Mutating a nanobody against a DUF488 family protein

The target is a DUF488 family protein from Acidaminococcus: MEIWLRRVYDRTEKGPEERVLVDRLWPRGVKKEAIPTWAKQIAPSRELHDWYKDHDEDFQGFRERYEKELSLNPAVPPFLEFLEEALKKGPVVFLYAKKSREENNALVLRDYVLRALRKEN

The starting binder is a nanobody (VHH): QVQLVESGGGLVQAGGSLRLSCAASGFTSSNDNMAWFRRAPGKEREFVAAIFSDDDFSFYTDSVKGRFTISRDHAKNTVSLQMNSLRPEDTAVYYCATSVGGRNKLYWGQGTRVTVSA

The site is mostly helical. On the target, Glu47, Leu48 and Trp51 lie beside the charged Arg65, Lys68 and Glu69, followed by a more hydrophobic stretch at Leu72, Pro74 and Val76, with Tyr112 and Lys119 beyond. The nanobody starts with CDR2 over the charged part, CDR1 in the middle and CDR3 toward the far end.

All structures and effects on binding here are a model's informed guesses, not measurements. Numbering is sequential along each chain and follows no antibody scheme. Every mutation is in the nanobody, and each mutant is made from and compared with the best design so far, called the reference.

Asn33 to Pro in CDR1, with Asn104 to Tyr in CDR3, comes out far behind the starting design in the prediction. Asn33 rests against target Lys68 and Leu72, while Asn104 touches target Val76 and hydrogen bonds to target Tyr112. Proline restricts the backbone and tyrosine needs more room, but the mutant cannot be placed reliably, so neither can be singled out.

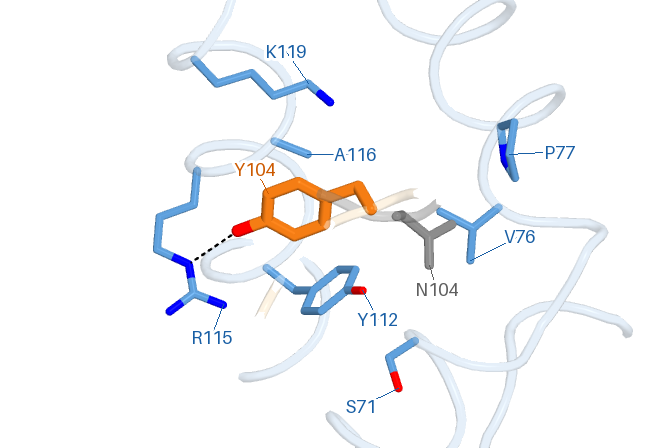
Asn104 to Tyr near target Val76, Tyr112 and Arg115, with the old side chain gray, the new one orange and target residues blue. Each close-up shows one of several predicted models, with close polar atoms joined by dashes; the text goes by what most predictions agree on, which may be fewer bonds.

Met34 to Tyr in CDR1, with Phe52 to Ser and Phe57 to Leu in CDR2, falls far behind. Met34 only grazes the target, but Phe52 lies against target Arg65, Lys68 and Glu69, and Phe57 covers target Glu47, Leu48 and Trp51. Long charged side chains offer hydrocarbon stems to pack against, and removing both rings plausibly gives up too much of that packing.

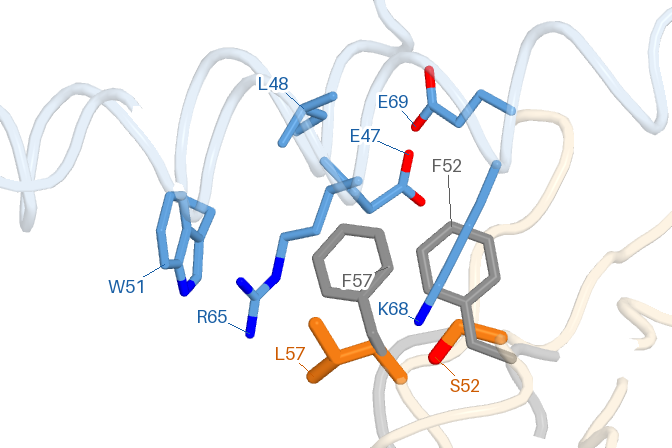
Phe57 to Leu and Phe52 to Ser, overlaid on the reference pose near target Leu48, Trp51, Arg65 and Lys68.

Ser53 to Pro in CDR2 comes out far behind too. Ser53 has no consistent partner on the target, so contacts do not explain this. Proline may distort the loop that positions its neighbours.

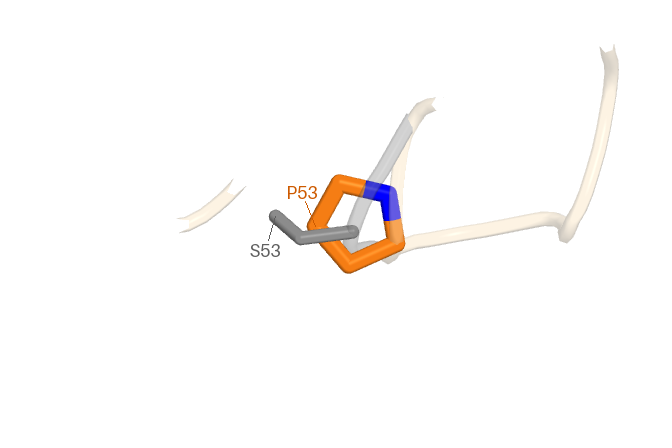
Ser53 to Pro on the reference pose, with no target residue near enough to draw.

Combining Asn33 to Glu, Phe52 to Gln and Asn104 to Met puts the mutant far behind in the prediction. All three CDRs change at contact positions, and no dependable binding mode emerges. Glutamate might seem a natural partner for target Lys68, but it also brings charge next to target Leu72, while glutamine offers less nonpolar surface than phenylalanine.

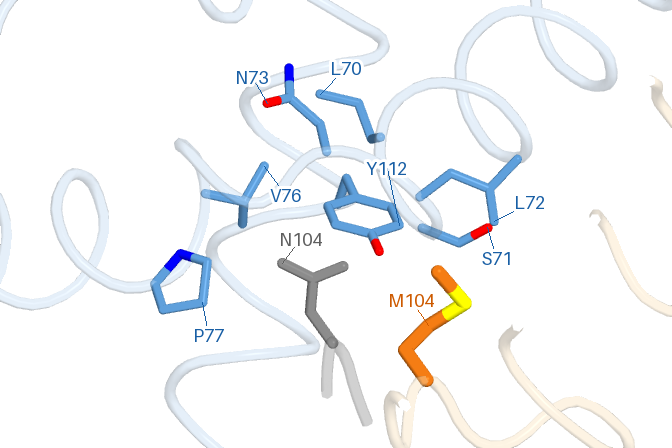
Asn104 to Met on the reference pose, near target Val76, Pro77 and Tyr112.

With Asn33 to Tyr and, in CDR2, Asp55 to Val, the design lands far behind. Valine cannot keep the salt bridge from Asp55 to target Arg65, and tyrosine may be too bulky for the space by target Lys68 and Leu72. Either could account for the loss.

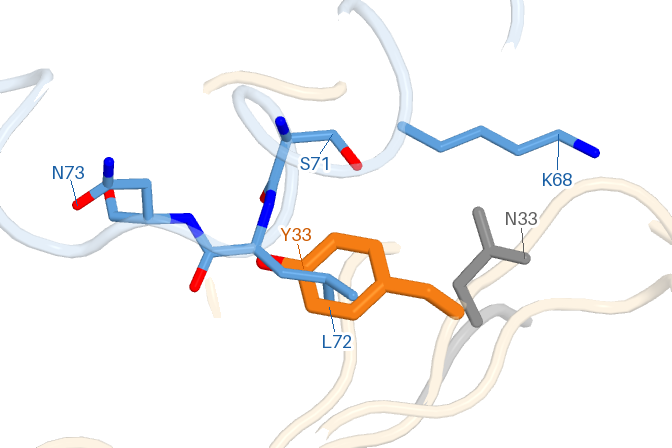
Asn33 to Tyr on the reference pose, beside target Lys68 and Leu72.

Ala35 to Glu in CDR1 plus Gly102 to Asp in CDR3 comes out far behind. Ala35 just brushes target Leu72, and Gly102 makes no lasting contact. A carboxylate near that leucine could be costly, as could losing glycine's backbone freedom.

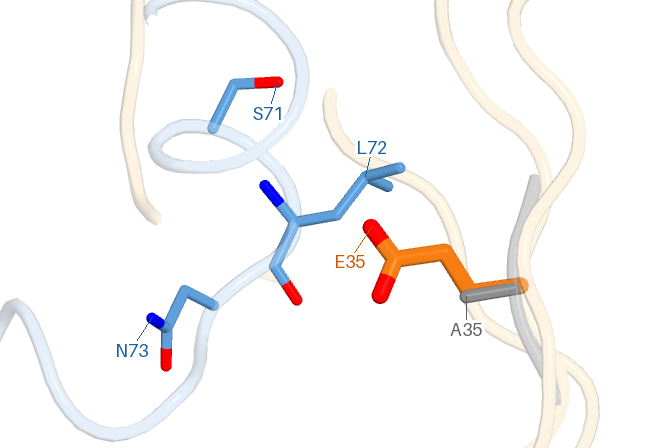
Ala35 to Glu on the reference pose, near target Ser71, Leu72 and Asn73.

The prediction places Asn104 to Ile far behind the reference. Isoleucine looks suited to target Val76, but its side chain cannot replace the hydrogen bond to target Tyr112, and it branches close to the backbone. This single mutation suggests that hydrophobicity alone is not enough here.

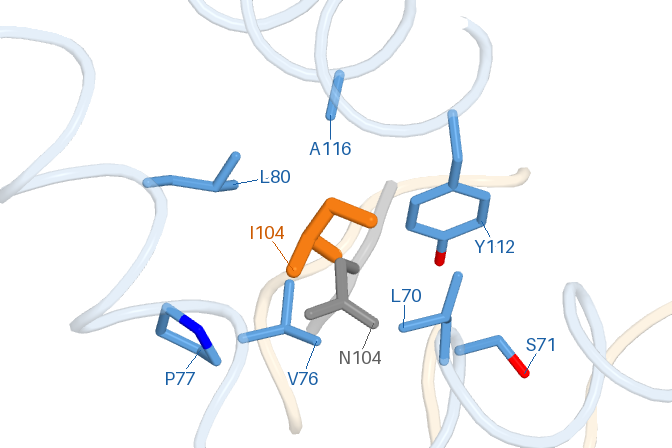
Asn104 to Ile among target Val76, Pro77, Leu80 and Tyr112.

Met34 to Tyr, Ala35 to Trp and Gly102 to Glu together come out far behind. The original residues offer little beyond light contact with target Leu72 from positions 34 and 35. The larger rings may crowd the interface or disturb the nanobody's own packing, and the glycine is again lost.

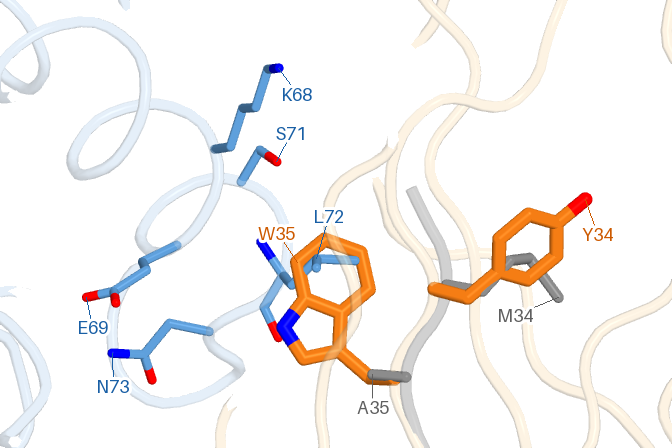
Ala35 to Trp and Met34 to Tyr on the reference pose, near target Lys68 and Leu72.

Asp55 to Ser with Gly102 to Asn also trails far behind. Serine is polar but lacks the charge that pairs with target Arg65. That is a plausible cause, although asparagine could also change how CDR3 bends.

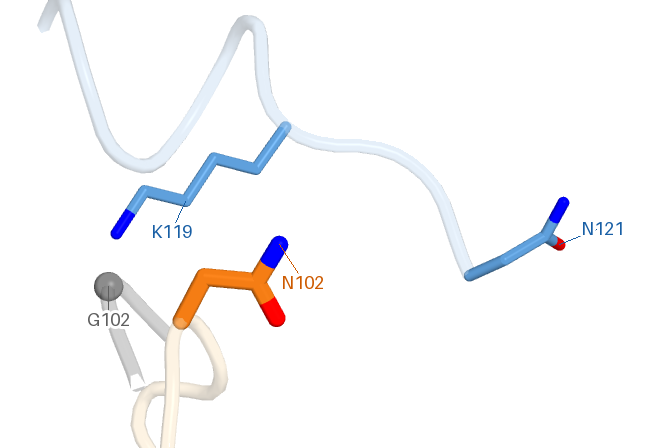
Gly102 to Asn near target Lys119 and Asn121.

Phe59 to Arg in CDR2, with Thr98 to Trp and Ser99 to Leu in CDR3, comes out far behind, leaving the starting design as the reference. Phe59 lies against target Ser45, Glu47 and Glu69, so arginine looks reasonable by charge. Any benefit may be swamped by losing the ring, losing the Ser99 hydrogen bond to target Ser71, or adding bulk where Thr98 skims target Leu72.

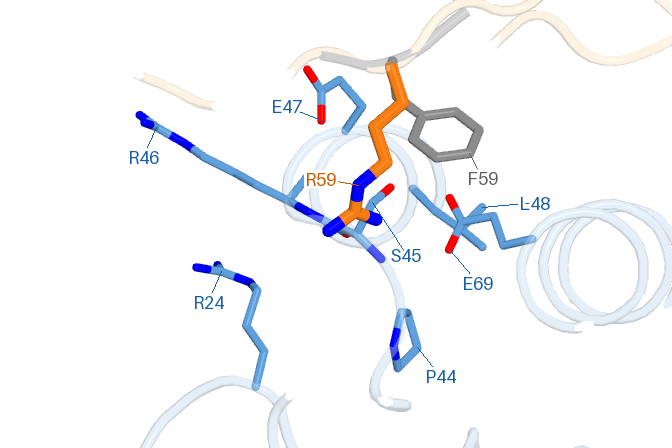
Phe59 to Arg on the reference pose, near target Ser45, Glu47 and Glu69.

Asn33 to Pro, Phe52 to Leu and Asn104 to Tyr together come out ahead in the prediction, and this mutant becomes the reference. Pro33 keeps the contacts with target Lys68 and Leu72, and Leu52 stays against target Arg65 and Lys68. Tyr104 reaches target Tyr112, Arg115, Ala116 and Lys119, hydrogen bonding to that arginine. Nanobody Asn31 gains a backbone hydrogen bond to target Lys68. In exchange, the nanobody loses its Asp54 salt bridge to that lysine and its hydrogen bonds from Tyr60 and Ser99 to target Glu47 and Ser71.

Only Leu52 separates this mutant from the first one, so it makes the difference in this background. Perhaps a smaller but still hydrophobic side chain lets the other changes settle in. Whether it helps alone is untested.

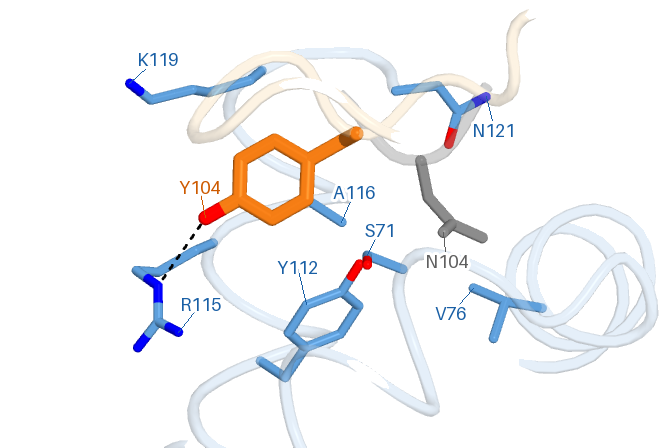
Asn104 to Tyr near target Tyr112, Arg115, Ala116 and Lys119.

Thr98 to Gln with Ser99 to Leu falls far behind the new reference. Thr98 has only glancing contact with target Leu72, while Ser99 sits against target Ser71. The serine's hydrogen bond is already absent in this reference, so crowding or a change in loop shape seems the likelier cause.

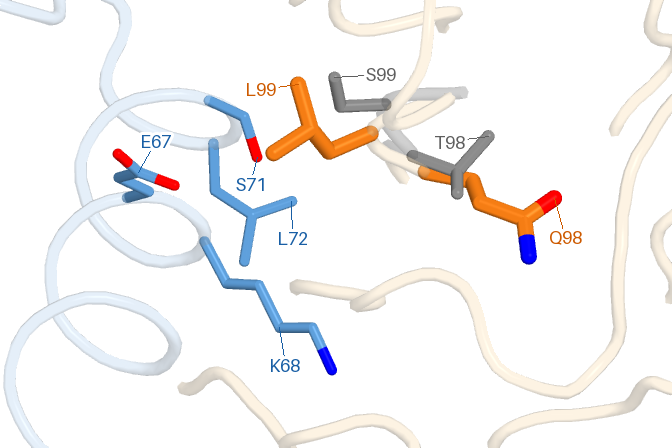
Ser99 to Leu and Thr98 to Gln on the reference pose, near target Ser71 and Leu72.

Arg103 to Tyr with Lys105 to Ser, both in CDR3, comes out ahead, and both are carried forward. Neither old residue holds a stable contact in the reference. Tyr103 now lies against target Tyr112, while Ser105 still has no regular partner. Ser99 gains a hydrogen bond to the backbone of target Ser71, and Tyr104 gives up its packing against target Tyr112, Arg115 and Lys119. The gain could reflect aromatic packing, a rearranged loop, or less positive charge near a basic part of the target.

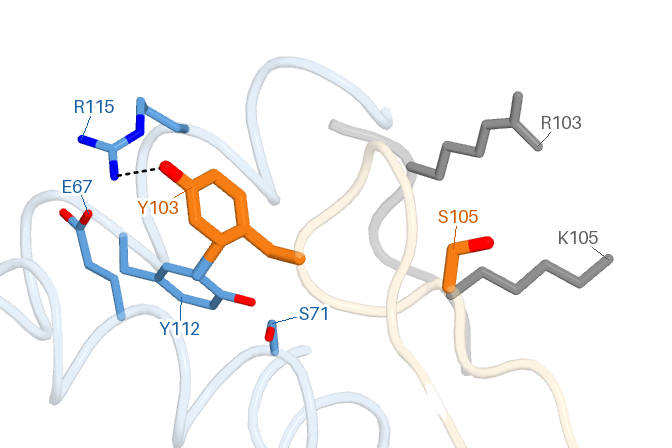
Arg103 to Tyr and Lys105 to Ser near target Ser71, Tyr112 and Arg115, with the old binder overlaid on the new pose.

Ala35 to Met plus Tyr103 to Gln ends up far behind in the prediction. Ala35 by now packs against target Leu72, where methionine may not fit, and glutamine removes the ring that meets target Tyr112. The mutant finds no convincing placement, and the two effects cannot be separated.

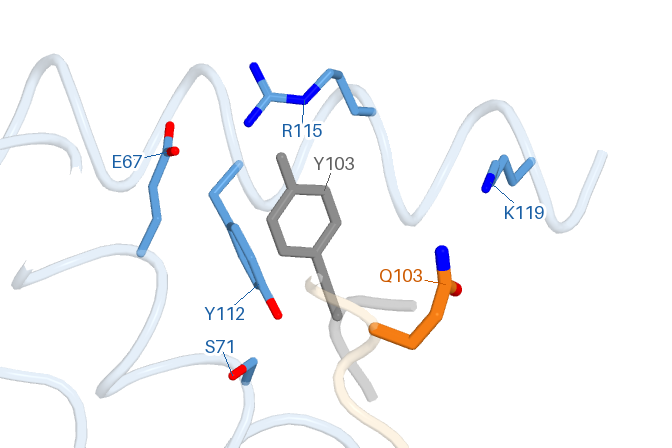
Tyr103 to Gln on the reference pose, near target Tyr112, Arg115 and Lys119.

Phe59 to Tyr comes out ahead and becomes the reference. The ring touches target Ser45, Glu47 and Glu69 as before, while nanobody Ser53 loses a contact it has picked up with target Lys68. A hydroxyl plausibly suits these polar surroundings, but no hydrogen bond from it appears, so the contacts leave the gain unexplained.

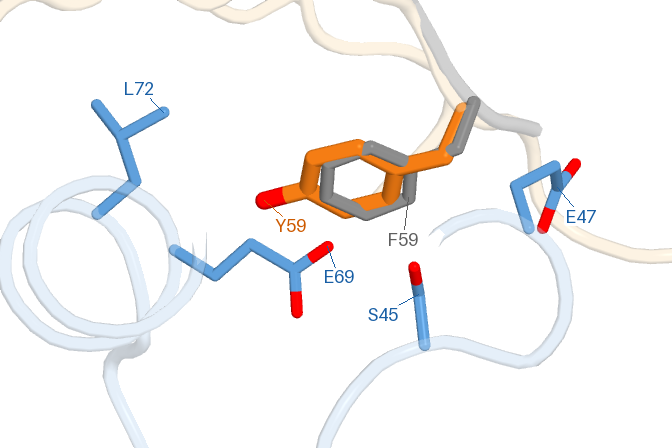
Phe59 to Tyr beside target Ser45, Glu47 and Glu69.

Asp55 to Trp, Phe57 to Lys and Ser99 to Glu leave the design far behind. The salt bridge to target Arg65 is no longer possible, and a positive charge replaces the ring that covers target Glu47, Leu48, Trp51 and Arg65. Glutamate also cannot donate serine's hydrogen bond at target Ser71. Any of these could contribute.

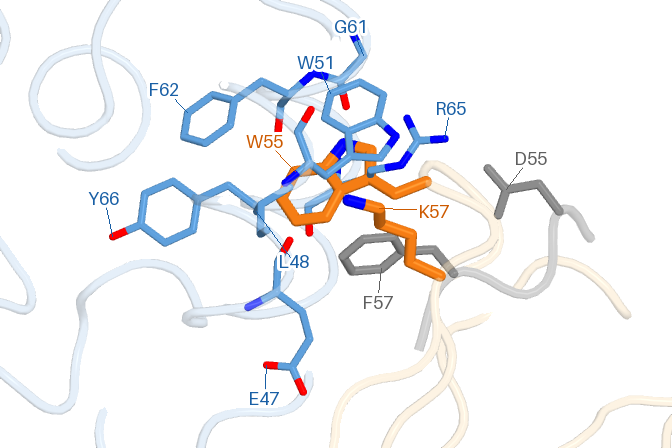
Phe57 to Lys and Asp55 to Trp on the reference pose, near target Leu48, Trp51 and Arg65.

Tyr59 to Phe with Tyr104 to Ser comes out far behind in the prediction. Position 59 keeps its partners. In the reference, Tyr104 spreads across target Leu72, Asn73, Pro74, Val76 and Pro77, with a backbone hydrogen bond to target Tyr112, whereas Ser104 only brushes the surface. Restoring Phe59 undoes a more modest gain, so losing the ring at 104 probably explains much of the drop.

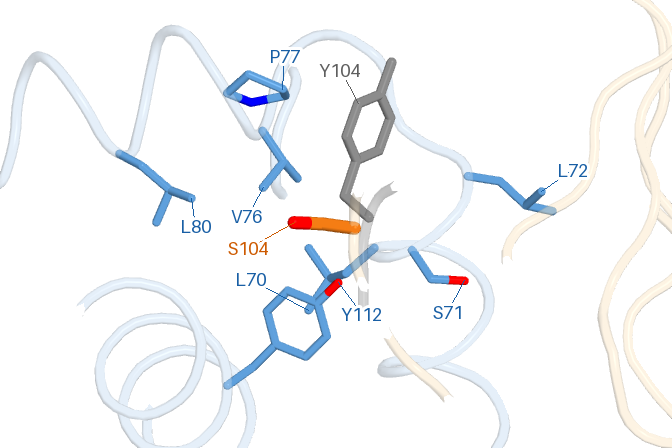
Tyr104 to Ser near target Leu72, Val76, Pro77 and Tyr112.

The best design overall carries Asn33 to Pro, Phe52 to Leu, Phe59 to Tyr, Arg103 to Tyr, Asn104 to Tyr and Lys105 to Ser. It comes out far ahead of the start in the prediction, with moderate confidence in its modelled interface.

Its sequence is: QVQLVESGGGLVQAGGSLRLSCAASGFTSSNDPMAWFRRAPGKEREFVAAILSDDDFSYYTDSVKGRFTISRDHAKNTVSLQMNSLRPEDTAVYYCATSVGGYYSLYWGQGTRVTVSA

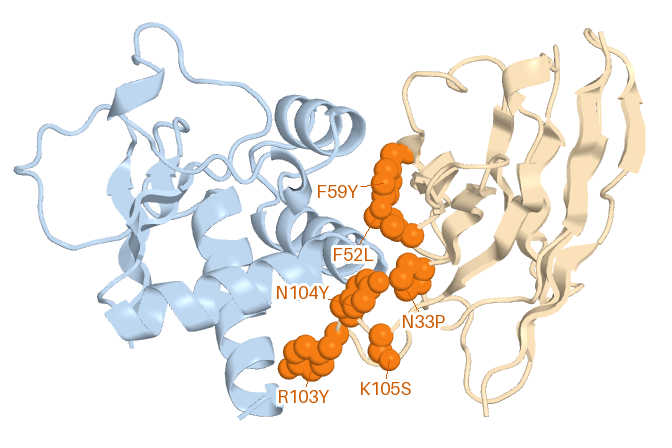
The whole final complex, with the target pale blue, the nanobody pale orange and side chains that differ from the start as orange spheres.

Against this target, the predictions favor a CDR2 that combines packing with a well placed charge: Phe57 over target Leu48 and Trp51, Leu52 along target Arg65 and Lys68, and Asp55 paired with that arginine. Tyrosine is preferred to phenylalanine at 59, the only gain from a single mutation. Around target Ser71 and Leu72, they favor compact residues, namely Pro33, Ala35 and a hydrogen bonding Ser99. Further along CDR3 they favor aromatic rings, with Tyr104 over the target stretch from Leu72 to Pro77 and Tyr103 ending up against target Lys119, accompanied by a neutral Ser105.

The clearest things to avoid are proline at 53 and isoleucine at 104, each tested alone. On weaker evidence from combined mutations, the predictions also disfavor bulk at 35, 98 and 99, polar replacements at 52, serine at 104, and giving up Asp55, Phe57 or Gly102. These preferences depend on context, since Pro33 and Tyr104 are favored together with Leu52 but not with Phe52.